A binder for this site has to satisfy a helical surface that mixes charges with greasy patches. Acidic residues (E91, D106, D109) sit near basic ones (R31, and H27, which can be), while L94 and L98 offer nonpolar surface among polar neighbors such as S95 and Q99. The target is a PadR family transcriptional regulator from Microbacteriaceae, a member of a family of DNA-binding proteins.

Target sequence: MDYDLVMKSDSSSSDWSRAAMLLLLLHHLSRAPNHGYGLMDLLRAQGFDVKGATVYPQLSKLQGEGLIRSEWHAPESGPARKVMTITPAGEARLSELLQHWASFQDRLDAALGRNITEGEAR

The binder is a nanobody, numbered sequentially along the chain shown.

Starting nanobody: QVQLVESGGSLVQPGGSLRLSCAASGRTYLLLVVGWFRQAPGKEREFVAAIRPDDGDTNYADSAKGRFTLSRDNTKNTVYLQMNSLKPDDTAVYYCAARLVATLSPDAERYDYWGQGTQVTVSS

Folding the sequences together gives this model.
Amino acid sequence: MDYDLVMKSDSSSSDWSRAAMLLLLLHHLSRAPNHGYGLMDLLRAQGFDVKGATVYPQLSKLQGEGLIRSEWHAPESGPARKVMTITPAGEARLSELLQHWASFQDRLDAALGRNITEGEAR
Amino acid sequence: QVQLVESGGSLVQPGGSLRLSCAASGRTYLLLVVGWFRQAPGKEREFVAAIRPDDGDTNYADSAKGRFTLSRDNTKNTVYLQMNSLKPDDTAVYYCAARLVATLSPDAERYDYWGQGTQVTVSS
């Protein structure tokens, strides 16, 4: 758990989405390459209140760490777009983050006196 | 946190059919890809096929194309491998495996969870 989870004032989904933004960006890029506006649209459709001023620095950080790469794509019509793709290192990081998150959920459930249920699909 | 249990392995004659099942339990929402691998005696583990259960997209090894079909029942968190036109070369322990990442990878080292295996024997 290397994220800063300092709660400030308004307890809303936006506070939780900042803590999870790295995981969410890598998750969506693992499903398909995308550009910055496309990623923001996906997160907003899932109920996360995200802004370009927050998302683009995180994408730059991911690229600098070698977890994603970017390439200019020139479609037949319209302007070229910066398309980002998850790398093998990014996939490994995403898997690690998800496993750490699952372990945290288990510890939190135990501390709250809540037993782990068998799969959400059940 | 996640468990995978294979079933359906059996002895069958050449040309026969068999359906394997892989049932997932625990925090199954973490699993984005389910794959099947096999290992014959004295051989390295070999990719057979993989499926992404939420959209049904698949990847088949050449040895499986046309003979093996993946399907899923998401209400049971179960993936099926239908194996038709079985040959003696298909004899192996079949393993179910799962990834936390959406890419349909043929590389066993990229799979995070593994089942115990189920034996398939194709012999007259």

Every structure and binding effect described here is computed; none has been measured in a laboratory.

In the starting model, binder R27 (CDR1) faces target D106 and D109, binder D54 and D55 (CDR2) face target R31, and binder R99 and R110 (CDR3) face target E91. Binder L100 and V101 fill the nonpolar patch around L94 and L98.

## D112S

Binder D112 lies late in CDR3. What happens if serine takes its place, giving up the negative charge but keeping a small polar group?

The mutant is predicted to bind about as well as the starting design, which remains the best design so far. D112 hydrogen-bonds to target S95 and Q99, whereas the contacts of S112 are not modelled reliably. Since both partners are uncharged, the full charge may not be essential here.

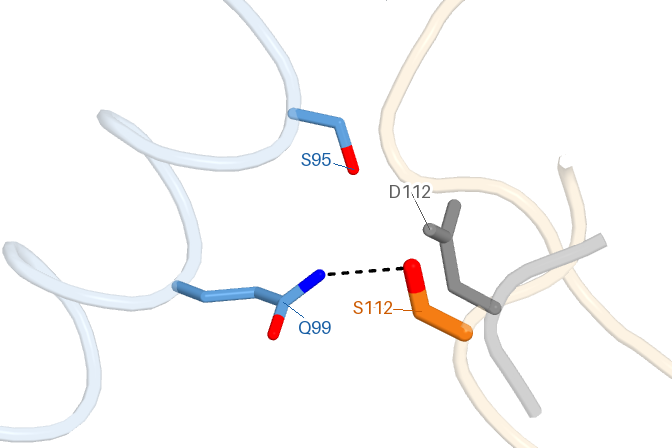
D112S, with the old side chain in gray, the new one in orange and target residues S95 and Q99 in blue. These views use one predicted model apiece and draw its polar contacts as dashes; some don't hold up in repeat predictions, and the text doesn't count them.

## T103I

Binder T103 is in the middle of CDR3. Can isoleucine, larger and wholly nonpolar, replace threonine?

Predicted binding hardly moves, so the starting design is kept. T103 hydrogen-bonds to target E91; I103 gives that up and instead rests against S30 and E91. The added nonpolar contact may roughly offset the lost hydrogen bond.

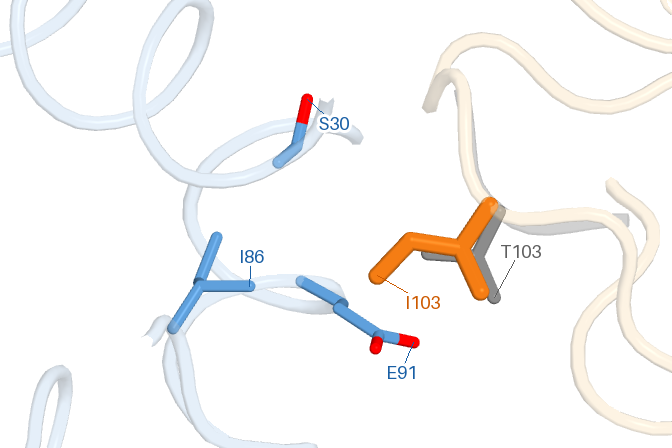
T103I, shown with target residues S30, I86 and E91.

## D55Y

Binder D55 belongs to CDR2. Would tyrosine, an aromatic residue with no negative charge, serve as well?

This replacement is predicted to impair binding and is not carried forward. D55 forms a salt bridge with target R31, and no dependable contact is modelled for Y55. Tyrosine cannot supply the opposite charge, which may contribute to the loss.

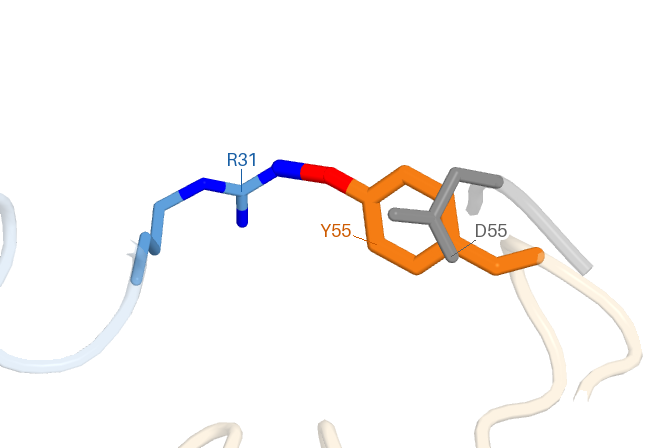
D55Y, shown with target residue R31.

## R27I

Binder R27 sits in CDR1. Does isoleucine do the job of this long, positively charged side chain?

The mutant is predicted to bind more weakly, and the starting design stands. R27 bridges to target D106 and D109 and also hydrogen-bonds to and lies against Q105. Nothing reliable is modelled for I27, which has no charge to offer the two aspartates, a likely reason for the loss.

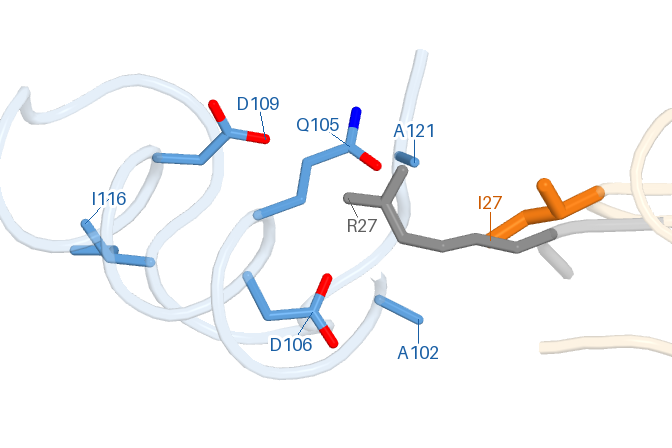
R27I, shown with target residues including A102, Q105, D106 and D109.

## G26N + V101Y + D112N

Here CDR1 receives asparagine for G26, while CDR3 receives tyrosine for V101 and asparagine for D112. Do these larger or uncharged side chains fit together?

The combination is computed to be unfavorable, and the best design so far is unchanged. Originally, G26 only grazes target G119 and E120, V101 nestles against E91, L94 and S95, and D112 hydrogen-bonds to S95 and Q99. The new contacts are all uncertain. Tyrosine's bulk may suit the valine site poorly, but the trial cannot say which replacement is responsible.

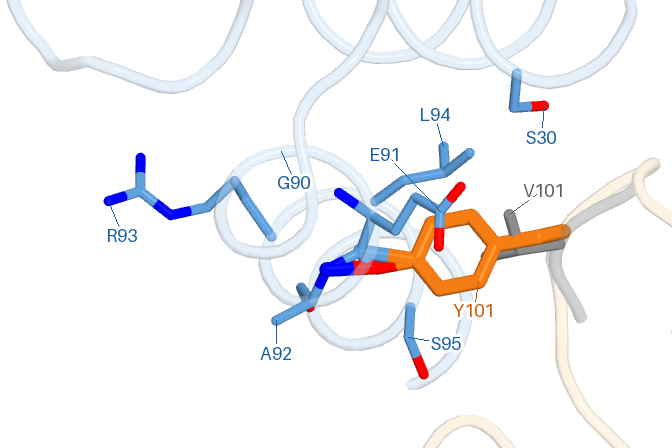
V101Y from this triple mutant, shown with target residues including E91, L94 and S95.

## D55E + D112N + Y113W

What if D55 becomes glutamate, keeping its charge on a longer side chain, while D112 becomes asparagine and Y113 becomes tryptophan?

A predicted loss follows, and the mutant is set aside. D55 begins with its salt bridge to target R31, D112 with hydrogen bonds to S95 and Q99, and Y113 with only a glancing contact to Q99. None of the three new side chains has a trustworthy modelled position. Keeping the charge at 55 evidently does not rescue the set, but the contacts do not reveal which change hurts.

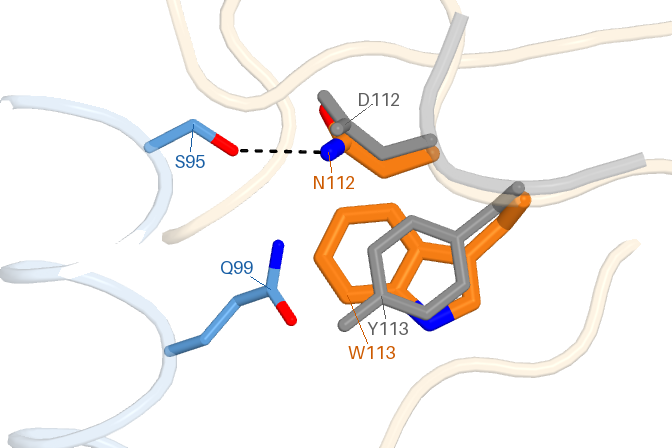
D112N and Y113W from this triple mutant, shown with target residues S95 and Q99.

## Y29I + R52K + R99Q

This mutant spans all three loops: Y29 in CDR1 becomes isoleucine, R52 in CDR2 becomes lysine, and R99 in CDR3 becomes glutamine. Which would you expect to matter?

Together they are predicted to diminish binding, so the starting design is retained. Y29 hydrogen-bonds to target Q105, R52 sits near the like-charged R31, and R99 pairs with E91. The replacements' contacts are unresolved. Losing the positive charge opposite E91 is a plausible contributor, though the trial does not isolate it.

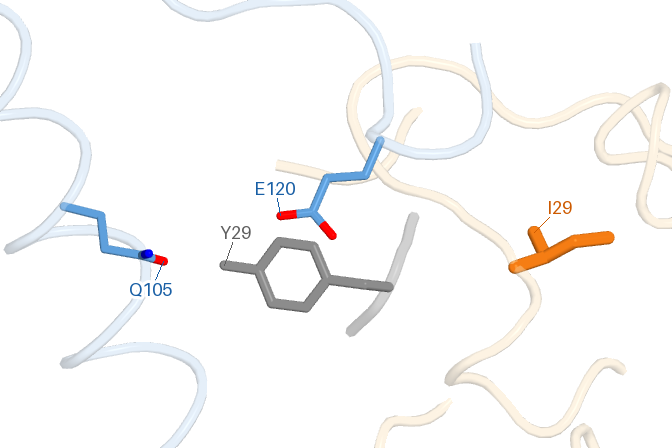
Y29I from this triple mutant, laid onto the earlier design's pose, with target residues Q105 and E120.

## D107S

Binder D107 is also in CDR3. Does removing its charge by replacement with serine change anything?

Binding is computed to be essentially unchanged, and the best design so far stays as it was. Neither D107 nor S107 makes a lasting contact with the target, which fits the flat result.

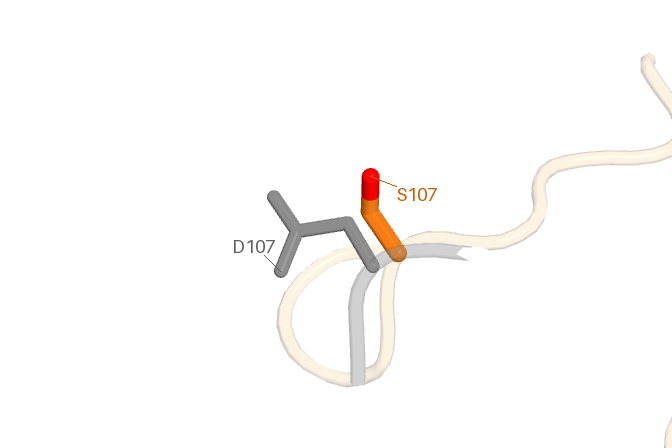
D107S, with no target residue close enough to be drawn.

## L32Q

Binder L32 lies in CDR1, near polar target residues. Is glutamine, of similar size but polar, a better or worse occupant?

L32Q is predicted to improve binding and becomes the best design so far. L32 merely brushes target H27, while Q32 settles against it. A polar side chain probably suits this polar neighborhood better than a nonpolar one.

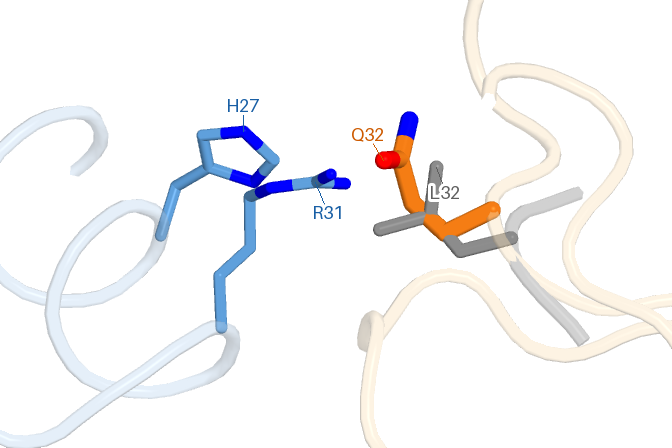
L32Q, shown with target residues H27 and R31.

## T103V

With Q32 in place, T103 is replaced again, this time by valine, which is close to threonine in size but lacks its hydroxyl. Is that hydroxyl needed?

The mutant is predicted to bind more tightly, and V103 joins Q32 in the best design so far. T103 hydrogen-bonds to target E91 and to the backbone of S30; V103 exchanges these for nonpolar contact with both residues. As with isoleucine, such contact may make up for the lost hydrogen bonds. Why valine gains where isoleucine broke even is unclear, particularly as isoleucine was tried before Q32 was present.

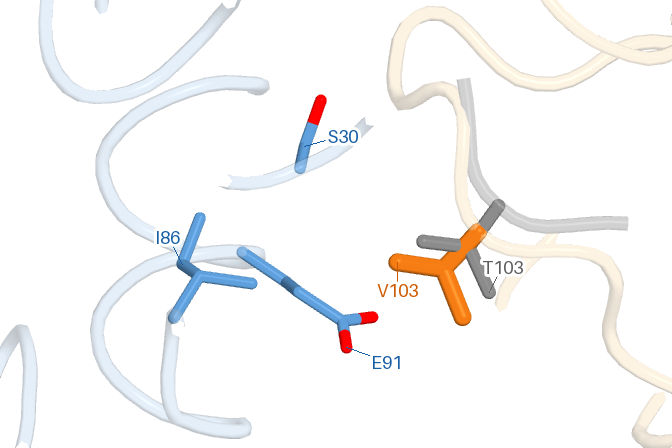
T103V, shown with target residues S30, I86 and E91.

## R52Y + D55E + L100I

CDR2 now receives tyrosine for R52 and glutamate for D55, while CDR3 receives isoleucine for L100. Can the surface absorb all three?

The set is predicted to impair binding severely, and it is rejected. Before the change, R52 sits near the like-charged target R31, D55 bridges to R31, and L100 covers L98 and Q99. No reliable contacts replace these. Even conservative changes such as D55E and L100I offer no protection here, but the damage cannot be assigned to one position.

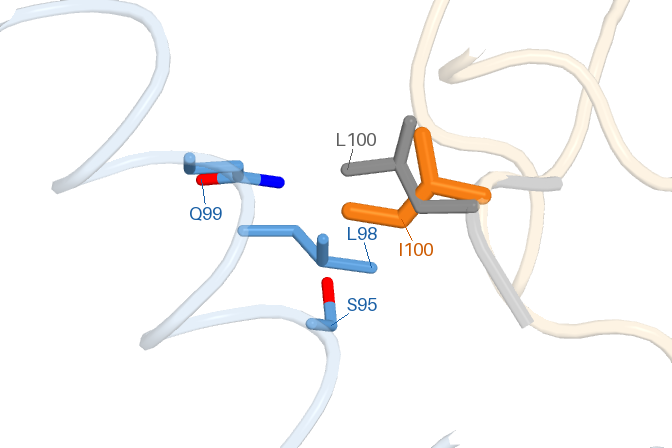
L100I from this triple mutant, shown with target residues S95, L98 and Q99.

## D55H

Tyrosine has already been tried at 55. Does histidine, a smaller ring, behave differently in the best design so far?

There is no clear predicted change, so D55 is kept for now. The salt bridge to target R31 shrinks to a faint contact, and binder Q1 and A102 lose contacts with S103 and S30. In return, binder Q32 gains a hydrogen bond to R31, which may compensate.

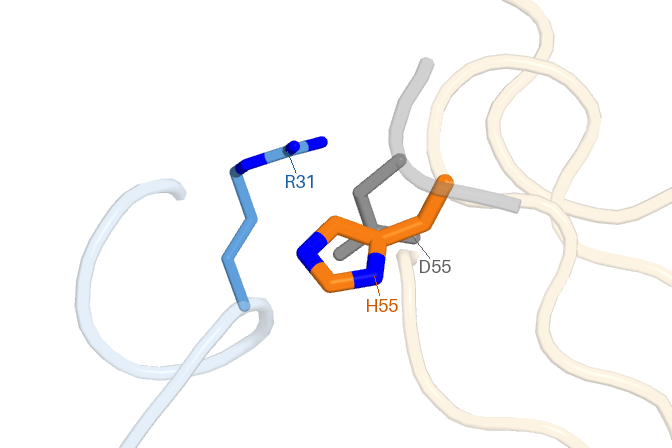
D55H, shown with target residue R31.

## R27L

Isoleucine has been tested at 27. Would leucine, also nonpolar but differently branched, manage any better?

It is computed to be unfavorable, and R27 stays. The salt bridges to target D106 and D109 vanish, leaving L27 only slight contact with A102 and D106; binder Q1 also loses its contacts with A102 and S103. As with isoleucine, the missing positive charge is the likeliest reason.

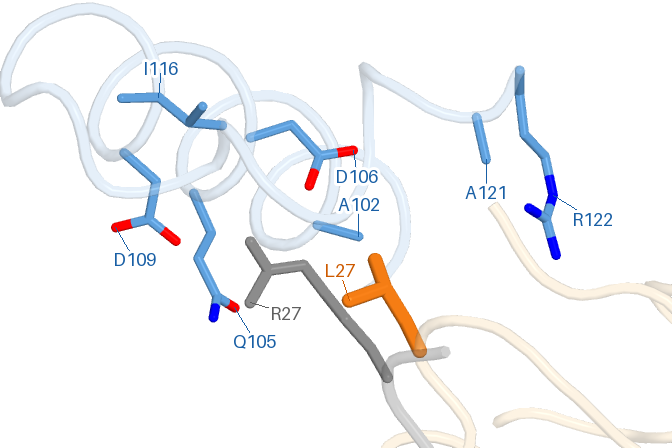
R27L, shown with target residues including A102, Q105, D106 and D109.

## Q32I

Now the glutamine at 32 is itself replaced, by isoleucine. Does this position need polarity, or just a side chain of moderate size?

Binding is predicted to diminish, so Q32 remains. Both side chains only skim target H27 and R31, so the contact pattern barely distinguishes them. The loss of polarity is a reasonable suspect, in keeping with the earlier gain from leucine to glutamine.

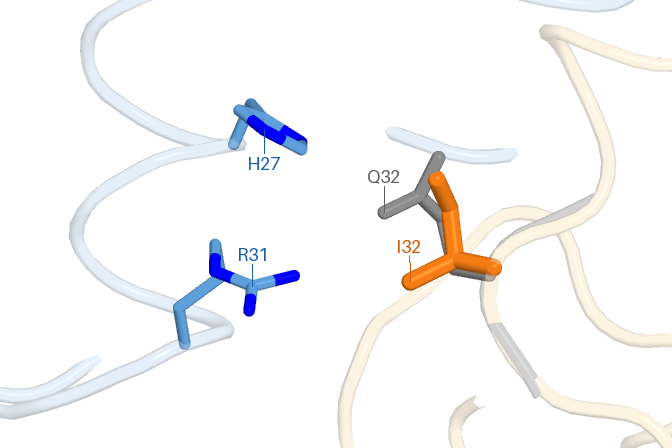
Q32I, shown with target residues H27 and R31.

## G26L + R52W + V101I

Three bulkier nonpolar or aromatic side chains arrive at once: leucine at 26, tryptophan at 52 and isoleucine at 101. Does more greasy surface help?

A large predicted loss says otherwise, and the mutant is dropped. G26 has no stable target contact beforehand, R52 sits near target R31, and V101 packs against E91, L94 and S95. The new contacts are not reliably modelled, so the cause remains open among the three.

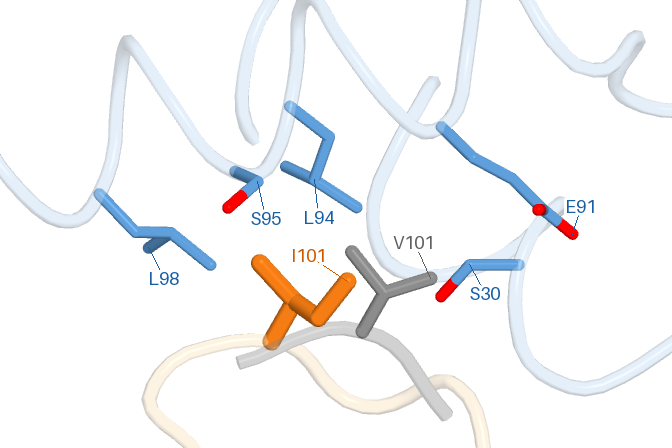
V101I from this triple mutant, shown with target residues including E91, L94 and S95.

## R52Y

Binder R52 sits close to a target arginine of the same charge. Does swapping it alone for tyrosine relieve a problem?

On its own, R52Y is predicted to bind more weakly, and R52 is kept. Y52 makes no steady contact, and binder D55 loses its bridge to R31. New hydrogen bonds from binder Q1, R27 and Q32 do not bring a net gain. The contacts leave the reason uncertain, but removing the like charge is clearly not enough to help.

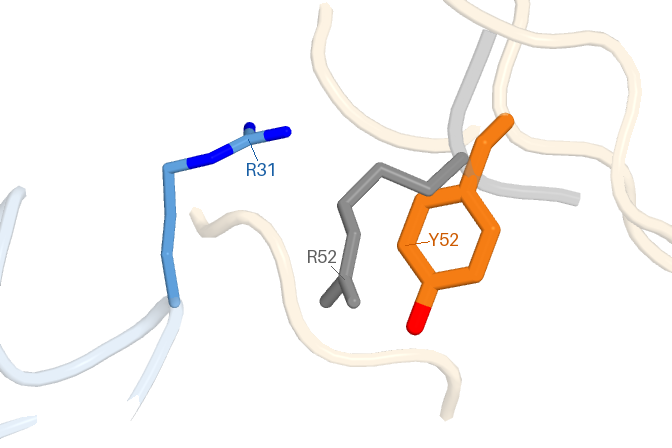
R52Y, shown with target residue R31.

## A102S

Binder A102, in CDR3, is tiny. Does adding a hydroxyl, by replacement with serine, matter?

The prediction is a loss, so alanine stays. Both A102 and S102 sit against target S30 and R31, so the listed contacts do not explain the difference.

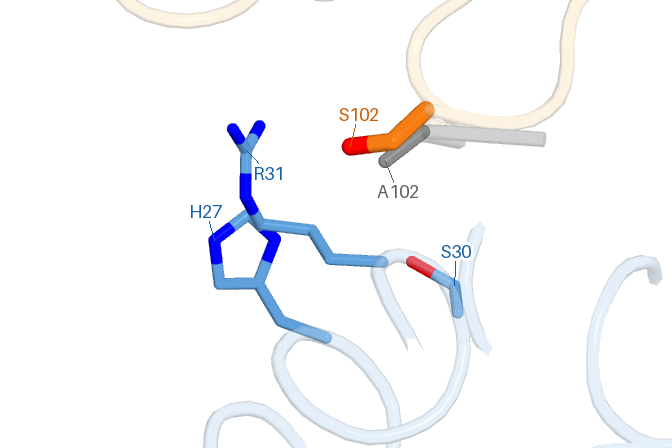
A102S, shown with target residues H27, S30 and R31.

## P53L + D55H + D112S

Two replacements that each made little difference alone, D55H and D112S, now join P53L in CDR2. Do they add up to anything?

The trio is predicted to boost binding greatly and becomes the best design so far. Neither P53 nor L53 steadily touches the target. H55 loses the salt bridge to target R31, and S112 keeps a hydrogen bond to S95 but not to Q99. Elsewhere, binder R52 now lies against R31 and hydrogen-bonds to its backbone, and Q32 hydrogen-bonds to R31, while A102 loses contact with S30. These new R31 contacts may help, but P53L was never tested alone, so the gain belongs to the combination.

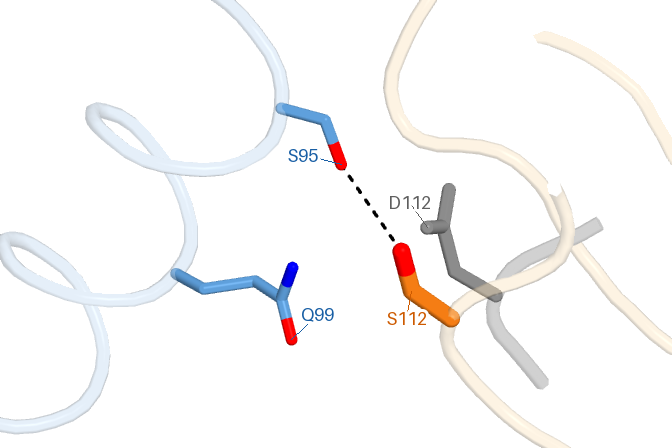
D112S from this triple mutant, shown with target residues S95 and Q99.

The overall best design therefore carries L32Q, T103V, P53L, D55H and D112S, and is predicted to bind far more tightly than the starting nanobody.

Final nanobody: QVQLVESGGSLVQPGGSLRLSCAASGRTYLLQVVGWFRQAPGKEREFVAAIRLDHGDTNYADSAKGRFTLSRDNTKNTVYLQMNSLKPDDTAVYYCAARLVAVLSPDAERYSYWGQGTQVTVSS

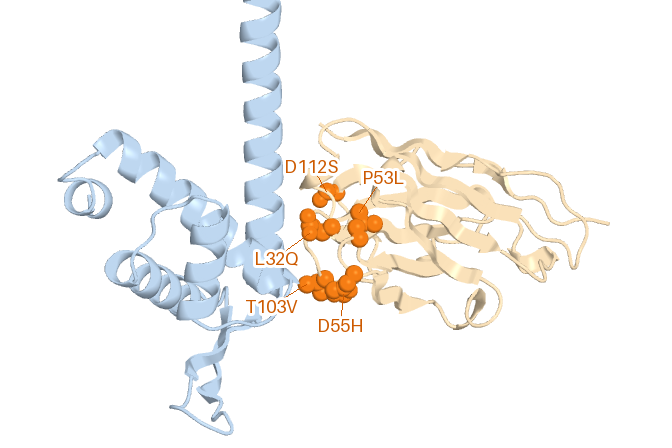
The whole final complex, with the target in pale blue, the binder in pale orange and the side chains that differ from the start as orange spheres.

## What this target wants from a binder

The predictions favor a positive charge at binder 27, facing target D106 and D109: both nonpolar replacements there cost binding. Arginine is also the safer choice at 52 despite its like-charged neighbor R31, since tyrosine alone is unfavorable and lysine and tryptophan appear only in losing combinations. At 99, arginine opposite E91 looks sensible, though its replacement was never isolated.

Position 32 favors polar glutamine over leucine or isoleucine. Position 103 accepts nonpolar side chains, with valine the best supported, while 102 favors alanine over serine. Leucine at 100 and valine at 101 cover the nonpolar patch; their replacements occur only in losing groups, so keeping them is prudent rather than proven.

Position 55 is more forgiving than its salt bridge suggests: histidine is tolerated, but tyrosine is not, and glutamate remains unresolved. At 112, serine is tolerated, while asparagine has been seen only in losing sets. Leucine at 53 is supported only alongside H55 and S112. Above all, the predictions advise against trading away the charge at 27, or assuming that extra bulk or greasiness will pay for lost polar contacts.